The target is the AexT chaperone from Vibrio.

Target sequence: MQPNKEFVSAIENLHLLLSINQPLKVDEVVSFLLDGQEINITEYPVGKLLMFANLPKEFSPTAEVFSQQNMFSQSATKPVLGKDEKTQSWVLWSRSDINHADAISLEEQLTSIIETLDQIWLKESTTFDGIQISDSDKYLIV

Starting nanobody, numbered sequentially along the chain: DVQLQASGGGSVQAGGSLRLSCVASQNISNMVTVGWYRQVPGSQRERVALIRFTKINYAGSVEGRFTISRDNAKNSIYLQMNNLKPEDSAVYYCRAGLPPKYWGQGTQVTVSS

Backbone model:
């Protein structure tokens, strides 16, 4: 099935706006490698533009991350976390209305996905000096 | 899998300047996010400065005093720190791409009164 012309135009304009240094092939699903993360964009359901990222298999959100991320927001494109039953993997996704999508609105939606990944990975980050520090140690040792 | 080495830290009196450098092991020209973070013992790591796509954001406490920049030809990210204050003392870390799971050693900045 060929992609919707509105979807193709929106993706082409986004690719140009961000000067993405990757060849563009607009199929039903378009993938960009951004910051080492594959981000996928498709029309799903009809009339909606879906952006999504598959998180690593070892990732599982804490109750805090899941609850905070999935709360409603004034931003209609705030990303949400869902578990894909087929892959048993977590997916971060966001949807917008394809009929009024343009390069600026898609950049904002894409930026929201990337910022959410940042927040998730920052909570997972730690500092090592080559030695594991147990949770019972209250001091930060760098 | 990008390895980053931060340097340029040191001791300086309040009001002084330092320039931090971060050299990546791989080409970063197509990474849309680069940034600097800092951490003092017992506190959470805080974002100091970030470039994402064409936008630059600074923590309010450093705005007007710090400048982030990148040089893709040198695979490098910089933080120019002017008018330093004792509260800027911390270990500074850089990133390119997504935040790393393990930040490594960072570079120590110490500002004395």
């Amino acid at each position: 099935m060929q992609p919707n012309k509105e979807f193709v135009s929106a993706i082409e304009n986004l690719h140009l706006l961000l000067s993405i240094n990757q060849p563009l092939k607009v199929d039903e699903v378009v993938s960009f490698l951004l910051d080492g993360q594959e981000i996928n964009i498709t029309e799903y359901p009809v009339g909606k533009l879906l952006m999504f990222a598959n998180l690593p298999k070892e990732f599982s959100p804490t109750a805090e991350v899941f609850s905070q991320q999935n709360m409603f927001s004034q931003s209609a494109t705030k990303p949400v976390l869902g578990k894909d039953e087929k892959t048993q993997s977590w997916v971060l996704w966001s949807r917008s209305d394809i009929n009024h999508a343009d390069a600026i609105s898609l950049e904002e939606q894409l930026t929201s996905i990337i910022e959410t990944l940042d927040q998730i990975w920052l909570k997972e980050s730690t500092t090592f000096d080559g030695i594991q520090i147990s949770d019972s140690d209250k001091y930060l040792i760098v | 899998d990008v390895q980053l080495q931060a340097s340029g830290g040191g001791s300086v009196q309040a009001g002084g300047s330092l320039r931090l450098s971060c050299v990546a092991s791989q080409n970063i020209s197509n990474m849309v996010t680069v940034g600097w973070y800092r951490q003092v013992p017992g506190s959470q790591r805080e974002r100091v400065a970030l470039i994402r796509f064409t936008k630059i954001n600074y923590a309010g406490s450093v705005e007007g005093r710090f400048t982030i920049s990148r040089d893709n030809a040198k695979n490098s990210i910089y933080l120019q720190m002017n008018n330093l204050k004792p509260e800027d003392s911390a270990v500074y870390y850089c990133r390119a791409g997504l935040p790393p799971k393990y930040w490594g050693q960072g570079t120590q900045v110490t500002v004395s009164s």

All structures here are models, so every effect on binding is a prediction rather than a measurement.

The first step was F53Y/P99E. The nanobody's Phe53, in CDR2, lay against the target's Leu18, Leu110 and Ile114, and its Pro99, in CDR3, against Asp118, Trp121 and Leu122. The pair was predicted to impair binding. Tyr53 hydrogen-bonded to the target's Glu107 and Thr111 but left Leu110 and Ile114, while Glu99 kept only Trp121. The polar contacts may not have repaid the lost hydrophobic packing.

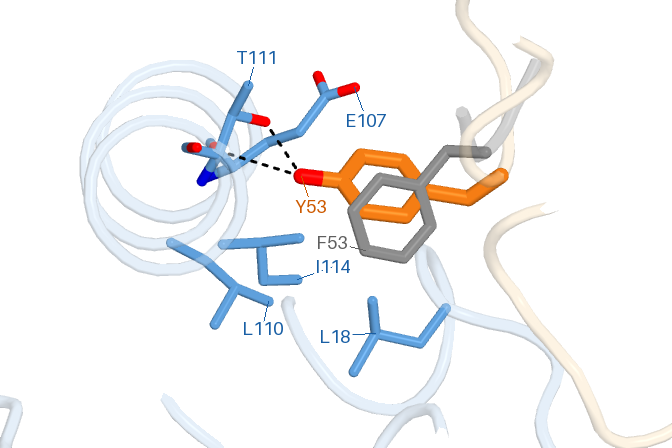
F53Y, with the old side chain in gray, the new one in orange, and target residues including Leu18, Leu110 and Ile114 in blue. In every panel, a dashed line is a polar contact in that particular model; the text goes by what most predictions agree on, which may be fewer bonds.

T33I/F53W changed Phe53 again, along with Thr33 in CDR1, which hydrogen-bonded to the target's Asp35. Computed binding went down. Trp53 kept the hydrophobic contacts and added the target's Leu34, but Ile33 traded the Asp35 bonds for packing on Ile114. The binder's Arg52 also lost its salt bridge to Asp118, so weakened polar anchoring is a plausible cause.

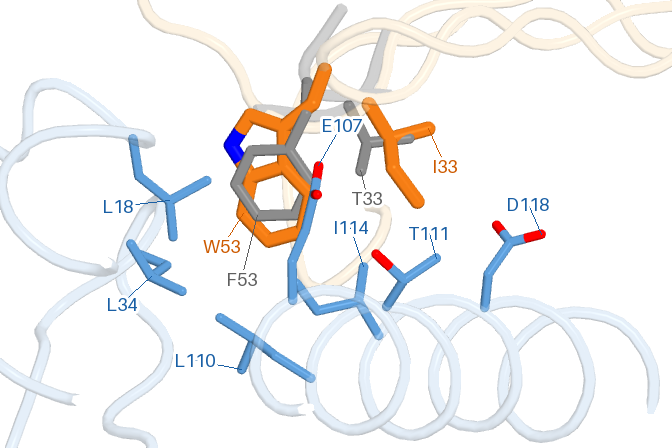
T33I/F53W near the target's Leu18, Leu34, Ile114 and Asp118.

P100K/Y102V replaced two CDR3 residues: Pro100, whose backbone bonded to the target's Ser125, and Tyr102, which rested on Phe128. The variant scored level with the parent sequence and was not kept. Both new side chains only grazed the target, although fresh contacts between CDR1 and the target's Asp35 may have compensated.

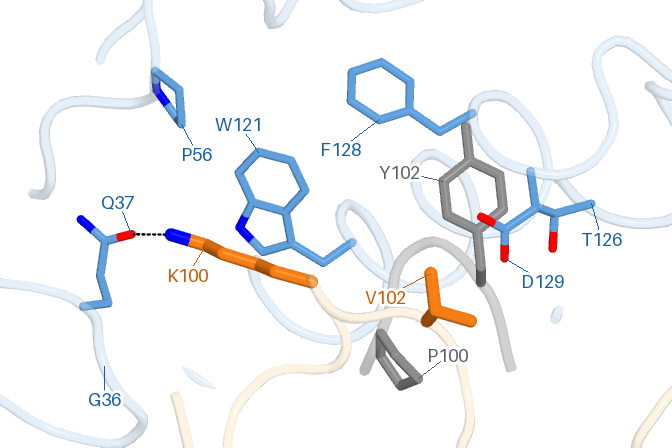
P100K/Y102V near the target's Gln37, Trp121, Phe128 and Asp129.

Next came G97I/K101R, also in CDR3. Gly97 brushed the target's Asp35, and Lys101 made a backbone hydrogen bond with Thr126. The calculation strongly disfavored the change. Ile97 gained nothing, Arg101 had no stable contact, and the binder's Pro99 slipped off Asp118 and Leu122. A branched residue in place of glycine may have distorted the loop.

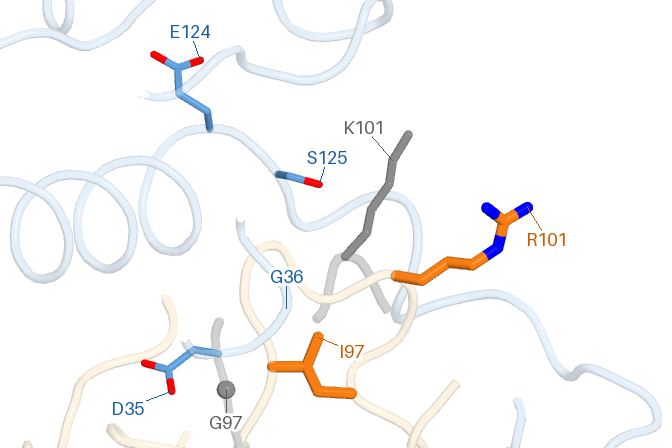
G97I/K101R near the target's Asp35, Gly36, Glu124 and Ser125.

T33S/F53M revisited the threonine bonded to the target's Asp35 and the phenylalanine on its hydrophobic patch. This was computed to be unfavorable. Met53 still covered the patch, but Ser33 kept only its backbone bond to Asp35 and found Asp118 instead. That rearrangement, or the accompanying loss of CDR3 contacts, could explain the decline.

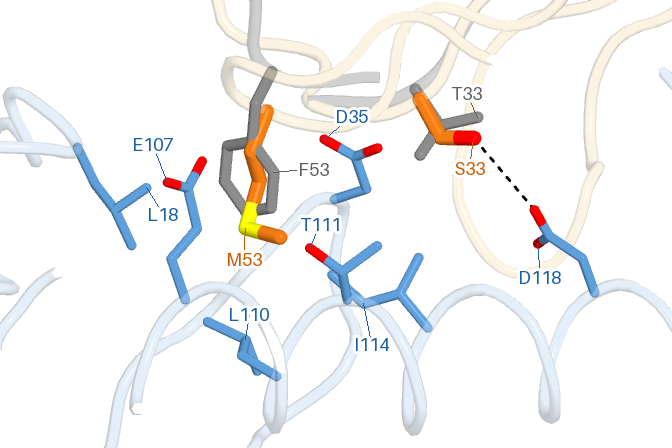
T33S/F53M near the target's Leu18, Asp35, Ile114 and Asp118.

In CDR3, Arg95 formed a salt bridge with the target's Asp118, and Leu98 leaned on Asp35. With R95D/L98D, computed binding fell sharply. Asp95 made no lasting contact, and Asp98 sat close to both target aspartates. Losing an attraction while adding a repulsion is the likely explanation.

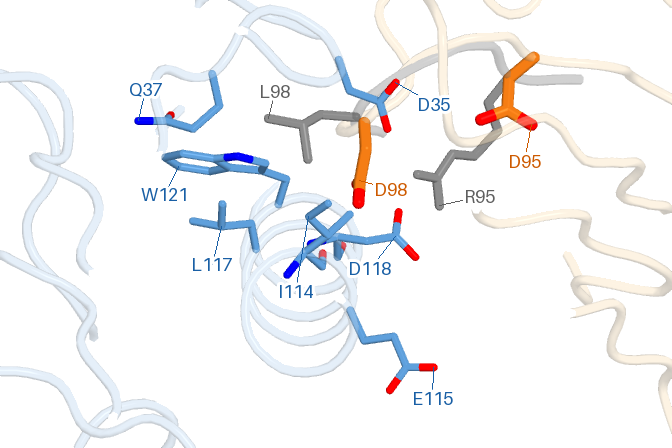
R95D/L98D near the target's Asp35, Leu117 and Asp118.

F53L/P99Y returned to the phenylalanine on the target's Leu18, Leu110 and Ile114 and the proline beside Trp121. It was predicted to improve binding and became the parent sequence. Leu53 held all of that patch and also reached Glu107 and Thr111. Tyr99 packed against Trp121 and made a backbone bond to Asp35, something proline, lacking an amide hydrogen, cannot donate. Either mutation could account for the gain.

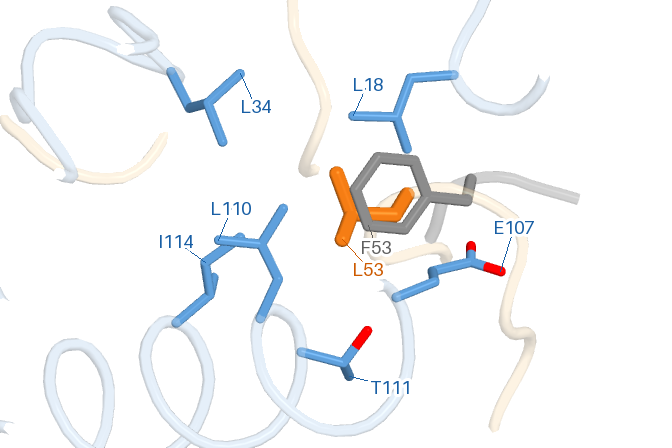
F53L among the target's Leu18, Glu107, Leu110, Thr111 and Ile114.

The following step was M31I/K101L. Met31, in CDR1, hardly met the target's Asp35, while Lys101 now formed a salt bridge with Asp118 and touched Leu122. The calculation favored the pair, and both mutations were carried forward. Their own contacts do not explain why: Ile31 remained marginal and Leu101 had no steady partner. The benefit may have been indirect, as the pose moved and the binder's Asn30 gained bonds to the target's Gln22 and Asp35.

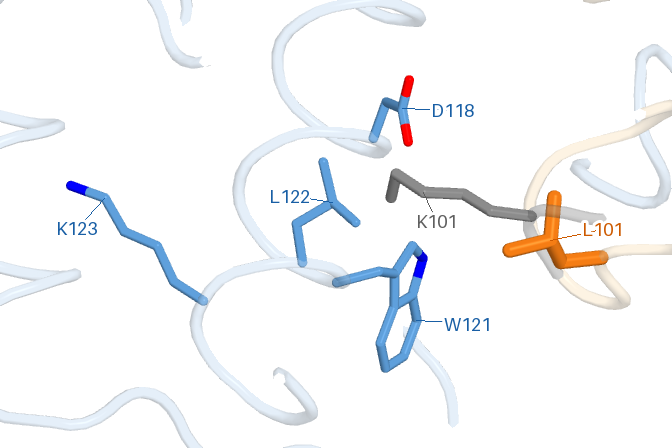
K101L near the target's Asp118, Trp121 and Leu122.

I28L/V32L altered CDR1, where Ile28 had no regular target contact and Val32 packed on the target's Leu34 and bonded to Asp35 through its backbone. The result scored below the parent sequence. Leu28 stayed uninvolved, and Leu32 added Ile20, but the binder's Asn30 lost its hold on Asn21 and Gln22. The longer side chain at position 32 may have disturbed the loop.

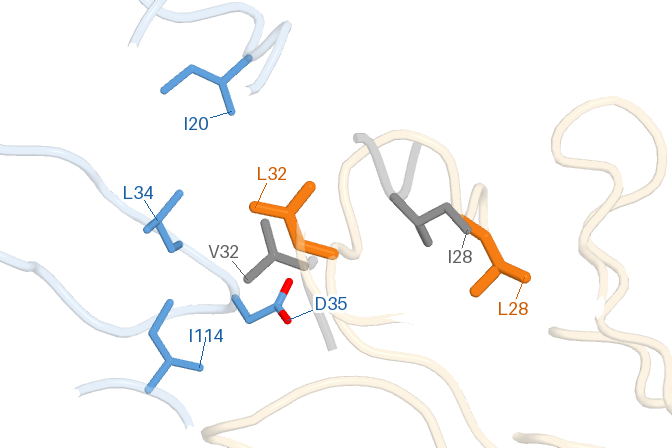
I28L/V32L near the target's Ile20, Leu34 and Asp35.

V32L/T54S combined that same replacement of the valine on Leu34 with a change to Thr54 in CDR2, which packed on the target's Leu17 and Glu107 and hydrogen-bonded to Glu107. It was computed to be very unfavorable. Ser54 kept a hydrogen bond but lost the packing and the backbone bond, and the binder's Asn30 again let go of Gln22. Threonine's methyl group may help seat CDR2.

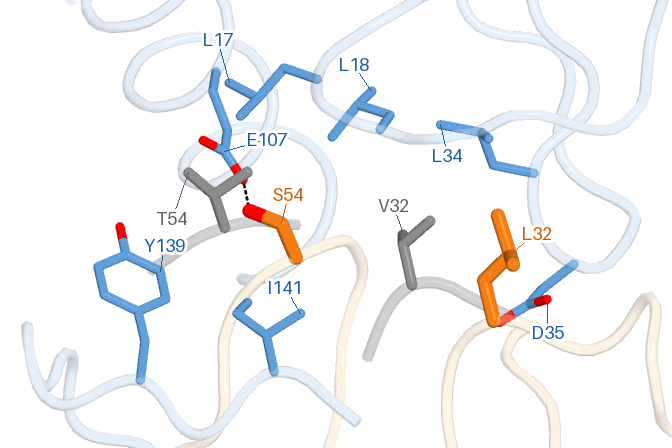
V32L/T54S near the target's Leu17, Leu34, Asp35 and Glu107.

V32Y/T33E replaced the neighboring CDR1 residues that both bonded to the target's Asp35. Computed binding dropped steeply. Tyr32 reached Leu34, Leu110 and Ile114, but neither new residue bonded to Asp35, and Glu33 lay near the negatively charged Asp118. Extra packing apparently could not offset the lost anchor and the repulsion.

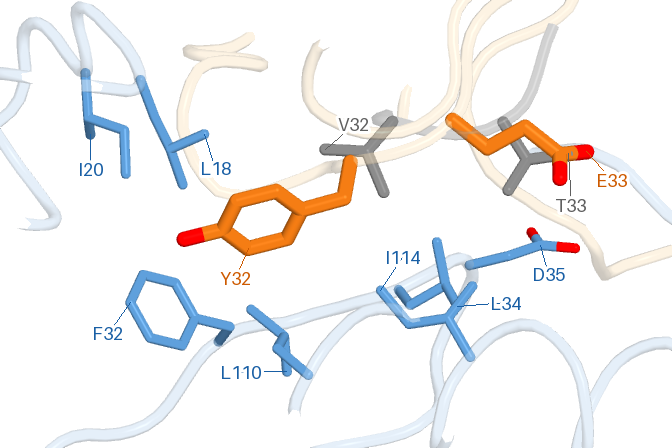
V32Y/T33E near the target's Leu34, Asp35, Leu110 and Ile114.

N30Y/L53H involved Asn30, bonded to the target's Asn21, Gln22 and Asp35, and Leu53 on the hydrophobic patch. This variant scored far below the parent sequence. Tyr30 merely skimmed Asp35, while His53 bonded to the backbone of Leu17 and Leu18 and abandoned Leu110 and Ile114. As with tyrosine, a polar ring seemed ill suited to the patch, though the losses at position 30 may share the blame.

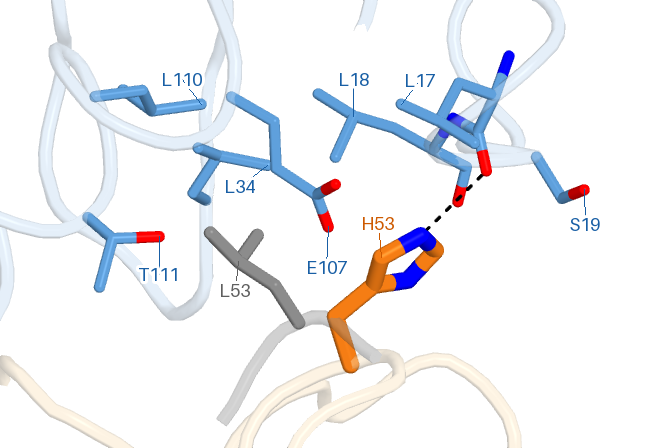
L53H near the target's Leu17, Leu18 and Leu110.

I31H/R95L changed Ile31, at the fringe of the target's Asp35, and Arg95, paired with Asp118. It was predicted to impair binding severely. His31 stayed peripheral, and Leu95 had no consistent contact. Together with R95D/L98D, this suggests that the positive charge at position 95 mattered, although neither step isolated it.

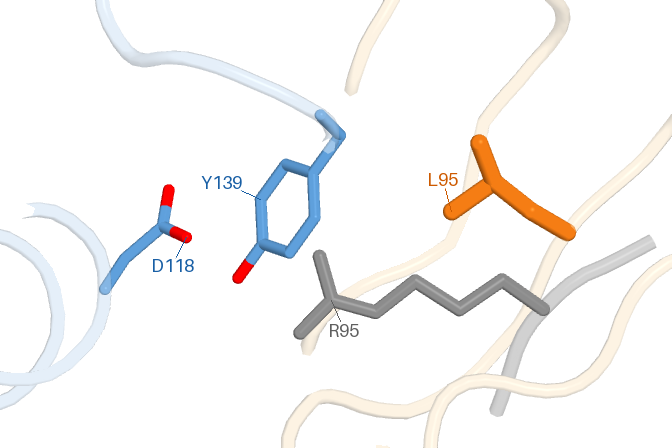
R95L with the target's Asp118 and Tyr139.

N30S/L53M again changed the asparagine bonded to the target's Asn21, Gln22 and Asp35 and the leucine on the patch. The calculation disfavored it. Ser30 retained only the backbone bond to Asp35, and Met53 kept the hydrophobic contacts but lost Glu107. The pose held, so these local losses were probably responsible.

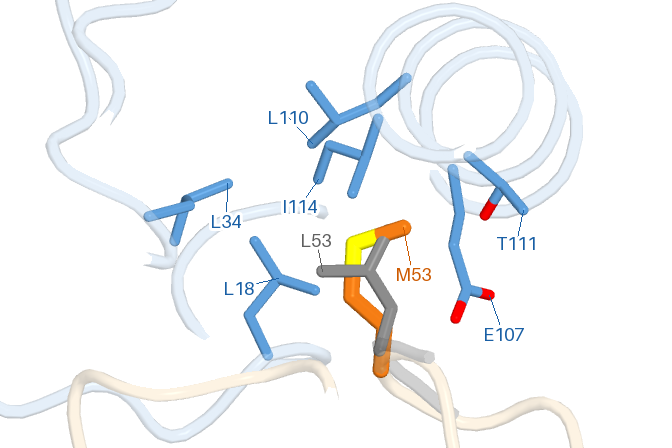
L53M near the target's Leu18, Glu107, Leu110 and Ile114.

R52A/R95K replaced two arginines that each formed a salt bridge with the target's Asp118. Arg52, in CDR2, also lay along Thr111, Ile114 and Glu115. Computed binding went up, making this the parent sequence. Lys95 preserved its bridge, and Ala52 touched only Ile114. Removing bulk may have let the nanobody settle differently, since its framework Tyr37 now bonded to Asp118 and packed on Leu122. The gain came even though the binder's Asn30 lost Asn21 and Gln22, so those contacts were not essential.

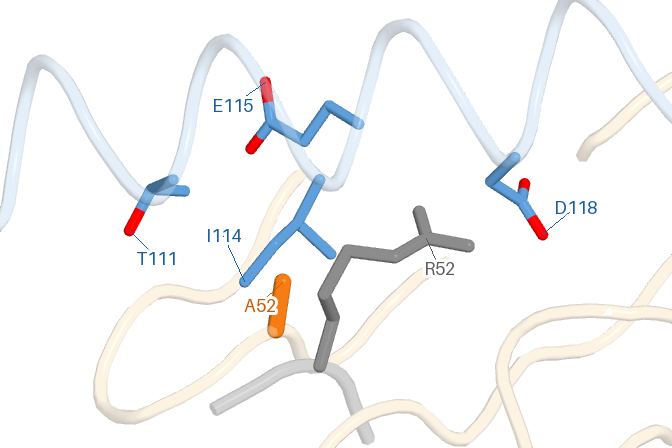
R52A beside the target's Thr111, Ile114, Glu115 and Asp118.

In N57H/Y102I, the CDR2 residue Asn57 had a hydrogen bond to the target's Glu115, while Tyr102 no longer had a steady contact. Predicted binding was essentially unchanged, and the parent sequence stayed. His57 kept the bond and added packing on Thr111 and Glu115, and Ile102 remained unengaged. Preserving the bond may have been enough.

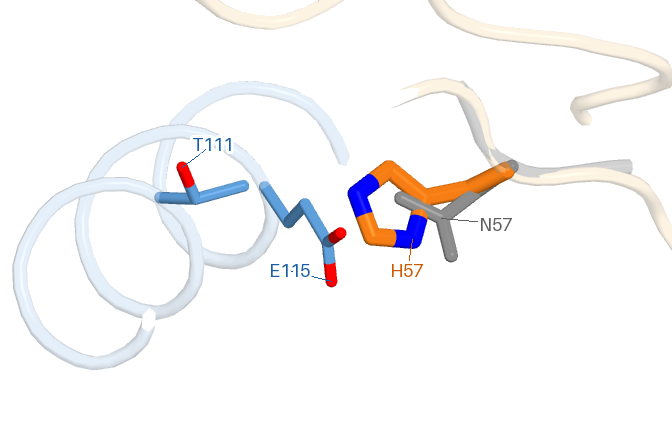
N57H beside the target's Thr111 and Glu115.

Y99D/P100D changed two CDR3 residues resting on the target's Trp121, with Tyr99 also bonded to the backbone of Leu140. The variant scored about the same as the parent sequence and was not adopted. Both aspartates largely left the target, while the binder's Leu98 gained Ile114. The contacts do not fully explain this tolerance, but the loop tip appeared to contribute little.

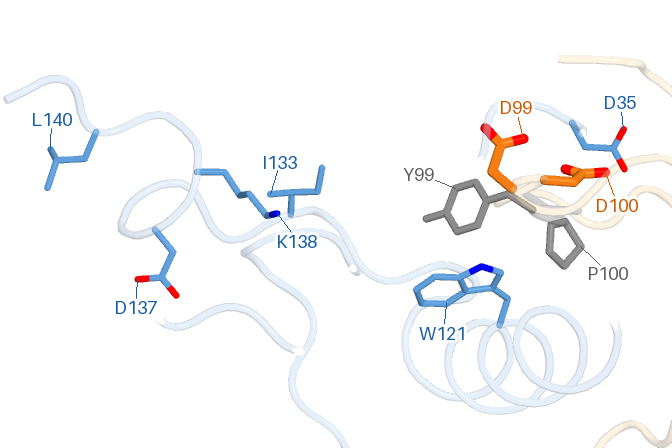
Y99D/P100D near the target's Asp35, Trp121 and Leu140.

The best design carried M31I/R52A/F53L/R95K/P99Y/K101L. It scored far above the starting nanobody, and its interface was modeled with confidence.

Final sequence: DVQLQASGGGSVQAGGSLRLSCVASQNISNIVTVGWYRQVPGSQRERVALIALTKINYAGSVEGRFTISRDNAKNSIYLQMNNLKPEDSAVYYCKAGLYPLYWGQGTQVTVSS

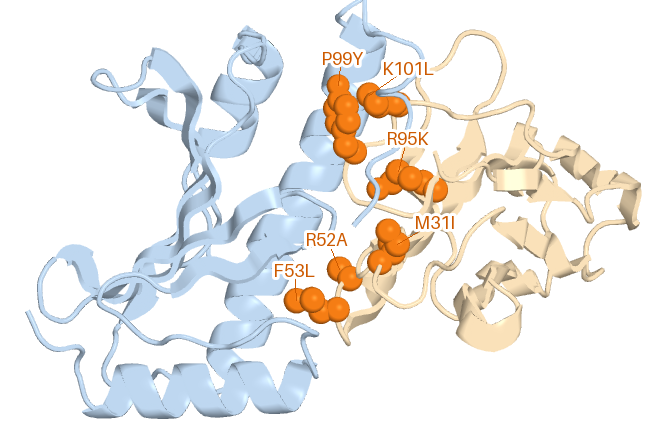
The final complex, with the target in pale blue, the binder in pale orange and the side chains that differ from the start as orange spheres.

For this target, the predictions favor hydrophobic packing flanked by bonds to acidic residues, though paired mutations leave individual credit uncertain. Binder position 53 did best as leucine, covering the target's Leu18, Leu110 and Ile114, with a small residue at 52 and Thr54 gripping Glu107. The binder's Val32 and Thr33 held the target's Leu34 and Asp35, and every variant replacing either scored lower. The target's Asp118 called for a positive partner at position 95, supported in the final model by the binder's Tyr37 and Arg47, with nonpolar Leu98 alongside. Positions 57, 99, 100 and 102 tolerated some change.

The calculations argue against acidic side chains near the target's Asp35 and Asp118, notably at binder positions 33, 95 and 98. They also discourage polar rings at 53, larger residues at 32 and, more tentatively, bulk in place of Gly97.